The starting design was a nanobody of 122 residues, modelled against the sulfurtransferase complex subunit TusB from a Deltaproteobacteria bacterium. All structures and outcomes here were computed, and none was tested experimentally. Residues are numbered sequentially along each chain, not by an antibody numbering scheme.

Target: MGTLFIFSKSPWIRRDMETWLPRVGENDQVMLIQDAVLALKKGSAAGISGRLSALRGRLWALEADLAARGLGPGGASVVDYAGAVELIAQARRVLAL

Starting design: QVQLQESGGGSVQPGGSLTLSCAASGYTDGIVAMGWFRQAPGKENEGVAAIDLRSGSTTYADSVKGRFTISRDNAKDTVYLRMNSLKPEDTAIYYCASMEINRSGTYYRFYWGQGTQVTVSS

The two are predicted to dock like this:
Amino acid sequence: MGTLFIFSKSPWIRRDMETWLPRVGENDQVMLIQDAVLALKKGSAAGISGRLSALRGRLWALEADLAARGLGPGGASVVDYAGAVELIAQARRVLAL
Amino acid sequence: QVQLQESGGGSVQPGGSLTLSCAASGYTDGIVAMGWFRQAPGKENEGVAAIDLRSGSTTYADSVKGRFTISRDNAKDTVYLRMNSLKPEDTAIYYCASMEINRSGTYYRFYWGQGTQVTVSS
């Protein structure tokens, strides 16, 4: 039960993922919401793409935000709003980035 | 902007039942999910149950499936956790949590209450 890192901004506009993904530990989770789900689009920057692949089983994407942008899960586990609340509720700490 | 008030906690014997409620107030138009988590002394937080208020989909922790039921009041921003067949390991402070988004999906907020104690003991 570590830190839940929540990214909400597009990797094409903000460098939040470049800054924070190297700090995600083995007990931490990552959730992508809003425009951050664009990081799962094929052709994303190689540095981010590799770090996201290393998060298998600890990477989540909000279903509504994927659907709104016509994206598949891209290696992330998919959660609806209930799943998102539970991820937040069970985390020791939440960092909204 | 959103306030959550839990109620319904108390002491029961093993096998007993309790129903918790969580009332949301303030600017509740954007609430899309509500749920429960719990924390027992010396343990980490454990998610218990949640409901997606737009689809009605529910999620439960394995430890409570078949015993606990989350539901909502359609006329109010209130959710309930009906807890049956309570066990000593269910003893914890139960917290309500909620997720709010704006109409365009560009703004997310998460809220939780102050908790209500549930004690299951002989």

The nanobody sat mainly against the target helix running from Y81 to Q90. Binder V32 and A33 in CDR1, D52 in CDR2, and M99 and I101 in CDR3 gathered around target Y81. Binder S57 hydrogen-bonded to target D80, which also lay close to the like charge of binder D52. Further along the helix, binder F110 and W112 rested on target I88, and framework F37 on target A89. Beside the helix, binder Y108 lay against target I33, Q34 and L62 and hydrogen-bonded to D65.

Each design below was made by editing the parent, meaning the best design up to that point, and was compared with it.

## Design 1: A33I+M99L

With A33I+M99L, predicted binding went down sharply. In the parent, both binder residues had touched target Y81, and M99 had also reached V85. The variant could not be placed on the target with confidence, so its contacts are unknown. Isoleucine is bulkier than alanine, and leucine is branched and less flexible than methionine, so either might have fitted poorly against the helix. The pair was dropped.

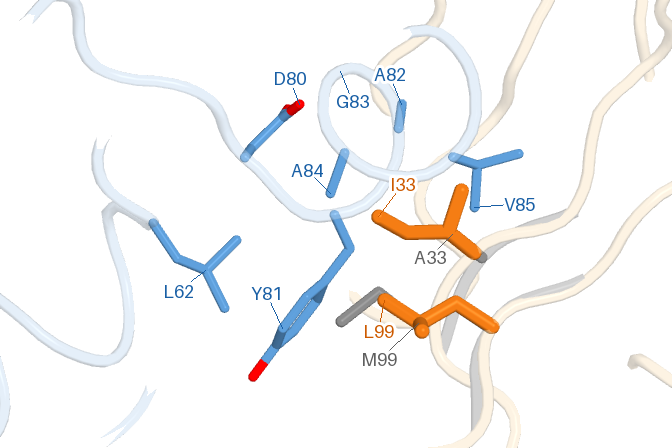
A33I+M99L laid onto the parent's pose near target Y81 and V85, with old side chains in gray, new ones in orange and target residues in blue. Only one of the repeated predictions is pictured each time, with dashes for its possible hydrogen bonds; the discussion ignores those that don't recur across predictions.

## Design 2: N102D

Once N102D was in the sequence, predicted affinity was about the same. This CDR3 position made no lasting contact with the target as either asparagine or aspartate, so the added charge apparently had little to attract or repel. Elsewhere, binder D52 came to rest against target D80. The parent was retained.

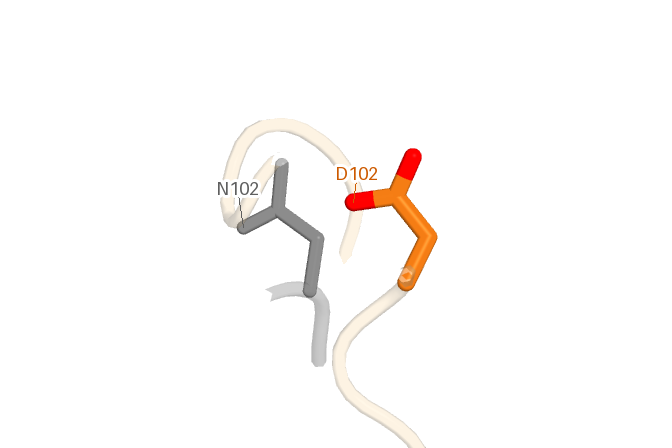
N102D, with no target residue close enough to be drawn.

## Design 3: V32L+A33Y

The V32L+A33Y variant was predicted to bind far less tightly than the parent. Both CDR1 residues had lain against target Y81, and after both were enlarged, no reliable binding arrangement emerged. Crowding around the target's aromatic ring was a plausible cause, although the two edits could not be judged separately here. Neither was kept.

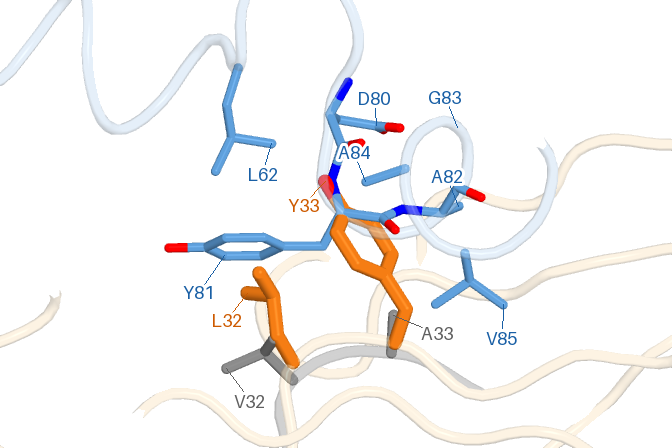
V32L+A33Y laid onto the parent's pose, near target L62 and the stretch from D80 to V85.

## Design 4: F110E

Introduced into the parent, F110E produced a large loss in predicted binding. The CDR3 phenylalanine had rested on target I88, whereas the glutamate variant had no dependable placement. Burying a carboxylate against a hydrocarbon side chain strips it of water without supplying a polar partner. That cost, together with the loss of the ring, probably explained the result. The edit was discarded.

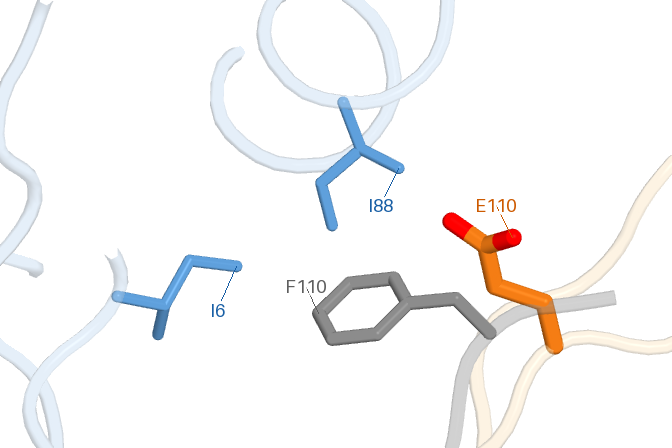
F110E beside target I6 and I88.

## Design 5: A33G

With A33G, predicted binding went up. Alanine had pressed on target Y81, while glycine only grazed Y81 and V85, and binder D52 gained contact with target D80. The contacts alone did not explain the gain. Removing the methyl group may have let the nanobody settle more comfortably against the helix, since a contact can also be an obstruction. This design became the parent.

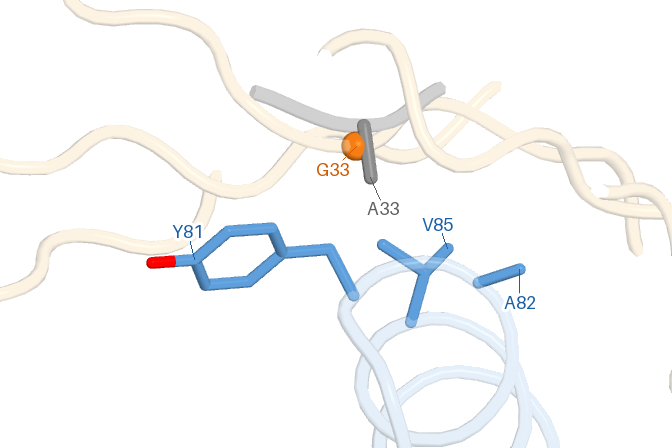
A33G beside target Y81, A82 and V85.

## Design 6: G33T

Once G33T was in the sequence, predicted affinity was much lower. Glycine had only brushed target Y81 and V85, and with threonine the nanobody could not be positioned reliably. Threonine branches right next to the backbone, so even this modest side chain probably needed more room than the site offered. Glycine stayed.

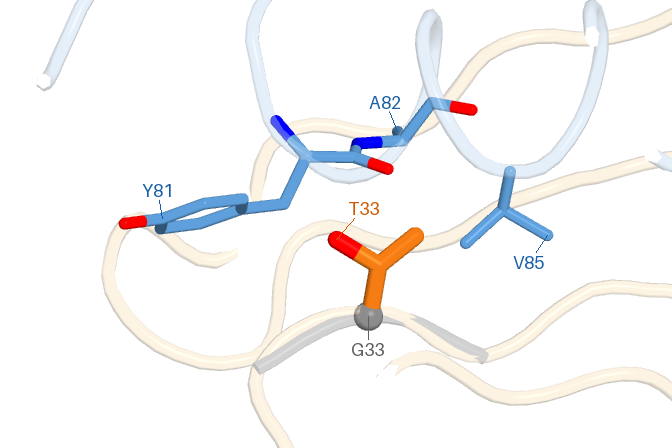
G33T laid onto the parent's pose, beside target Y81, A82 and V85.

## Design 7: G33Y

The G33Y variant was expected to bind far less tightly than the parent. Glycine's light touch on target Y81 and V85 again gave way to an uncertain placement, and the edit was dropped.

The variants at binder position 33 were consistent with a size limit. Glycine was favored over alanine, while threonine and tyrosine each brought large predicted losses as single edits. The same limit could account for designs 1 and 3, without clearing their accompanying edits.

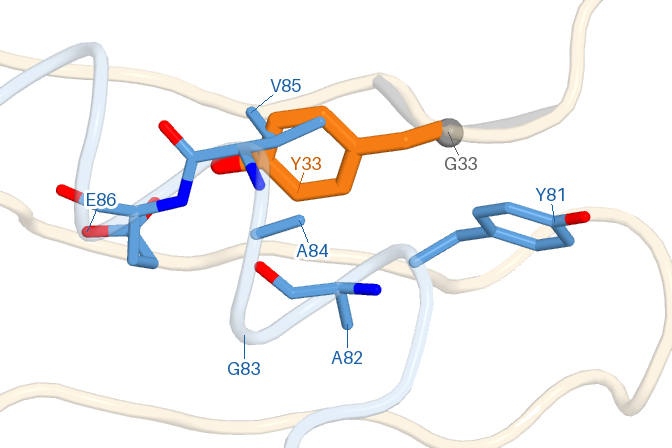
G33Y laid onto the parent's pose, along target Y81 to E86.

## Design 8: D29S+F110W

Introduced together, D29S+F110W produced a gain in predicted binding. Binder position 29, in CDR1, had no persistent target contact before or after. At position 110, phenylalanine had touched target I6 and I88 in this parent, and tryptophan kept those contacts while extending to V94 and A96. Binder N45 also gained a hydrogen bond to the backbone of target A89.

The larger ring covered more of the nonpolar patch where the target's helix meets its strands, which agreed with the poor showing of glutamate there. Tryptophan was therefore the likelier source of the gain, but neither edit was tried alone. Both were carried forward.

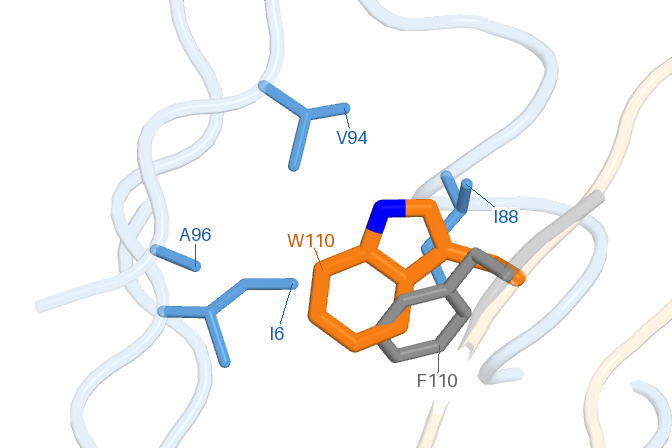
F110W beside target I6, I88, V94 and A96.

## Design 9: T59R

With T59R, predicted binding rose. The CDR2 threonine had touched target A82. Arginine kept that contact, extended over G83 and formed a salt bridge with E86, although the hydrogen bond from binder N45 to target A89 disappeared. Arginine probably suited the site because its long stem could lie across small helix residues while its positive tip reached the acid. This design became the parent.

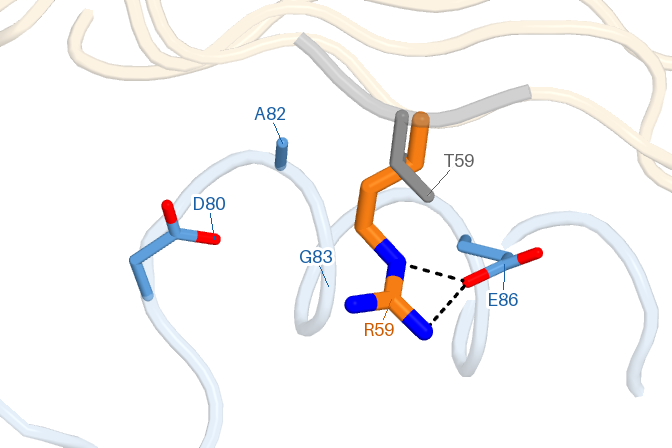
T59R beside target D80, A82, G83 and E86.

## Design 10: D52S+R59H

Once D52S+R59H was in the sequence, predicted affinity was far lower. Binder D52 had lain against target D80, Y81 and A82 and hydrogen-bonded to the Y81 backbone, whereas serine merely skimmed Y81 and A82. Histidine at binder position 59 still touched target A82 and G83, but exchanged the E86 salt bridge for a hydrogen bond to D80. Binder N45 also lost contact with target Q90.

Removing an acid from beside target D80 might look helpful, yet any relief was apparently outweighed by the lost interactions. The loss could not be divided between the edits, and both were dropped.

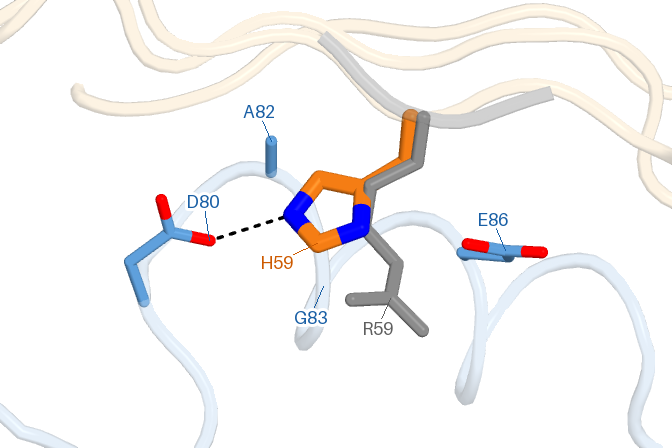
R59H beside target D80, A82, G83 and E86.

## Design 11: M99A

The M99A variant was predicted to bind less tightly than the parent. In this parent the CDR3 methionine rested on target A84, while alanine made only a glancing contact with V85. Binder W110 also shifted, losing target V94 and A96 and meeting M31. Methionine may thus have both filled space against the helix and helped hold the tryptophan on its patch. It was retained.

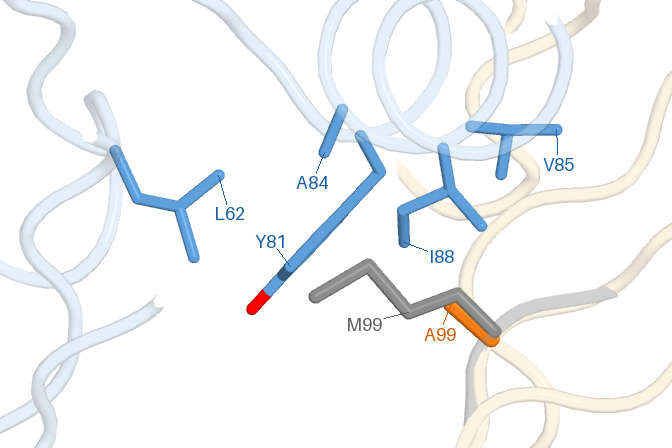
M99A near target L62, Y81, A84, V85 and I88.

## Design 12: Y107S

Introduced into the parent, Y107S produced essentially no net change in predicted binding. Tyrosine and serine each only brushed target Q34, suggesting that this CDR3 ring contributed little to the interface. Binder D52 lost its contact with target A82 at no evident cost. The parent stood.

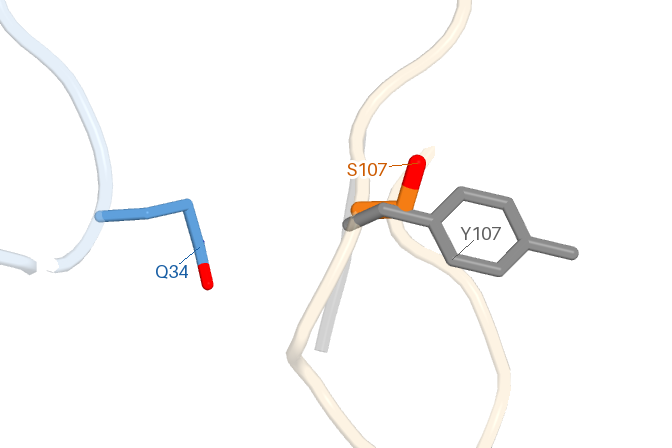
Y107S near target Q34.

## Design 13: G35R

With G35R, predicted binding fell steeply. The CDR1 glycine had just grazed target V85, and the arginine variant yielded no trustworthy arrangement on the target. A long, charged side chain probably found neither room nor a polar partner against this nonpolar part of the helix. The edit was not kept.

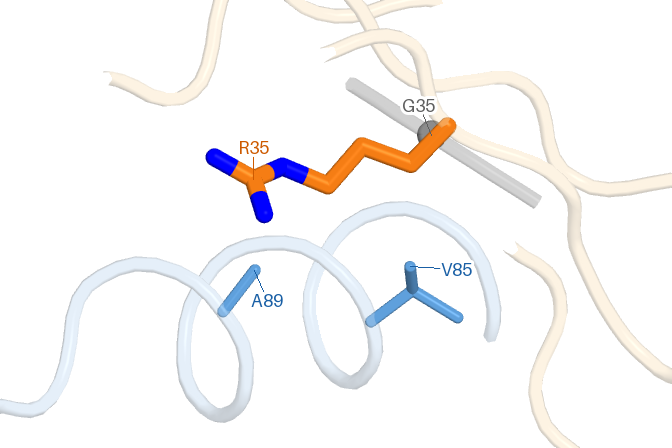
G35R beside target V85 and A89.

## Design 14: R59Y+Y108Q

Once R59Y+Y108Q was in the sequence, expected affinity was much lower. Tyrosine at binder position 59 touched target E86, but lacked arginine's salt bridge and its contacts with A82 and G83. Binder Y108 had lain among target I33, Q34, L62, D65 and Y81, hydrogen-bonding to D65 and Y81. Glutamine kept only the I33 contact and hydrogen-bonded to target S8 instead.

Binder I101 gained contact with target Y81, while binder N45 and D52 lost target Q90 and A82, respectively. Two well-connected sites had changed at once, so either edit could have driven the loss. Both were discarded.

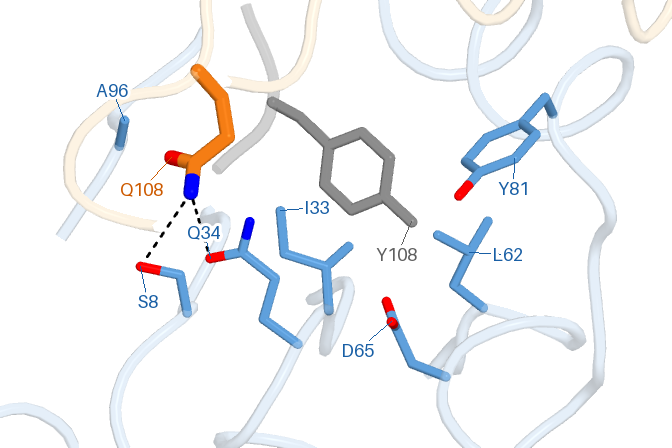
Y108Q among target S8, I33, Q34, L62, D65, Y81 and A96.

## Design 15: Y108F

The Y108F variant was modelled as binding less tightly than the parent. Without the hydroxyl, the hydrogen bonds to target D65 and Y81 vanished. The ring kept target I33, but left Q34 and L62 for I6 and A96. Binder W110 lost target I6 and binder N45 lost target Q90, while binder I101 and W112 gained target Y81 and A89, respectively.

This single edit suggested that the hydroxyl anchored the ring in its site. Together with the glutamine variant, it pointed to a need for both an aromatic ring and a polar tip. Tyrosine stayed.

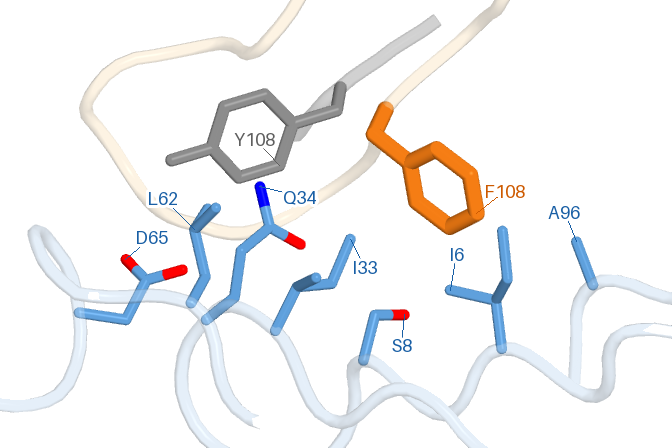
Y108F among target I6, S8, I33, Q34, L62, D65 and A96.

## Design 16: Y107R

Introduced into the parent, Y107R left predicted binding about where it had been. Tyrosine's faint contact with target Q34 was lost, and arginine found no lasting partner. Aromatic, small polar and positive side chains had all fared similarly here, probably because the position lay at the margin of the interface. The parent was kept.

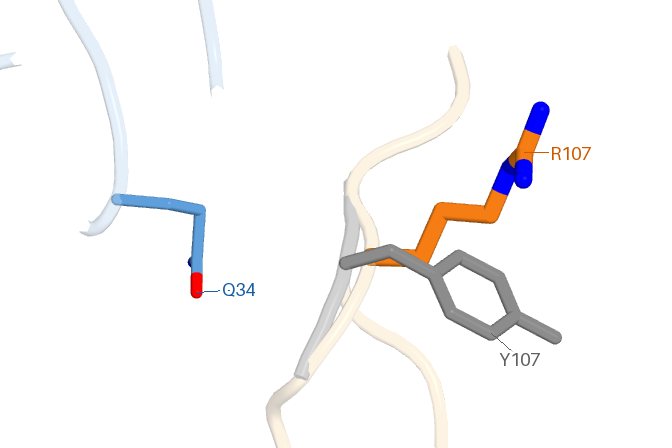
Y107R near target Q34.

## The overall best design

The best was design 9, which differed from the start by D29S+A33G+T59R+F110W. It was predicted to bind far better than the starting design, and its interface was modelled with confidence.

Final design: QVQLQESGGGSVQPGGSLTLSCAASGYTSGIVGMGWFRQAPGKENEGVAAIDLRSGSTRYADSVKGRFTISRDNAKDTVYLRMNSLKPEDTAIYYCASMEINRSGTYYRWYWGQGTQVTVSS

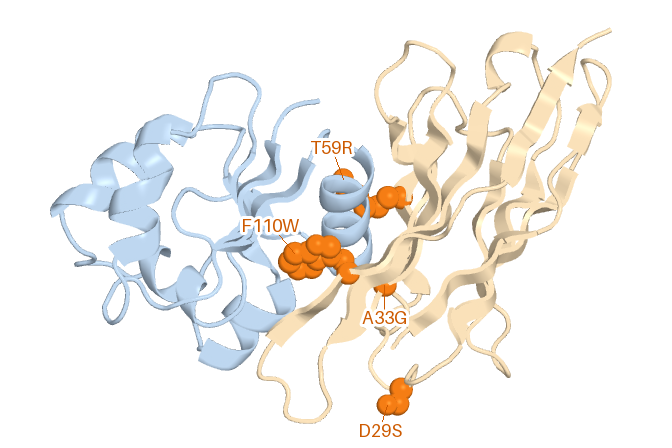
The whole final complex, with the target in pale blue, the binder in pale orange and the side chains that differ from the start as orange spheres.

## What the target asks of a binder

The predictions favored a close fit against the target helix around Y81 and V85, with glycine at binder positions 33 and 35 and methionine rather than alanine at 99. They favored a large aromatic residue at binder position 110, on the nonpolar patch of target I6, I88, V94 and A96. Tryptophan covered it most fully, though its predicted gain came together with D29S.

Among polar contacts, they favored arginine at binder position 59 to pair with target E86, and tyrosine at 108 to hydrogen-bond with target D65 and Y81. The best design also kept binder D52 against the target Y81 backbone, but D52 was never edited alone. Binder positions 102 and 107 tolerated the changes tried, with no predicted gain.

The predictions argued against adding bulk at binder position 33, placing arginine at 35 or an acid at 110, and removing the hydroxyl at 108.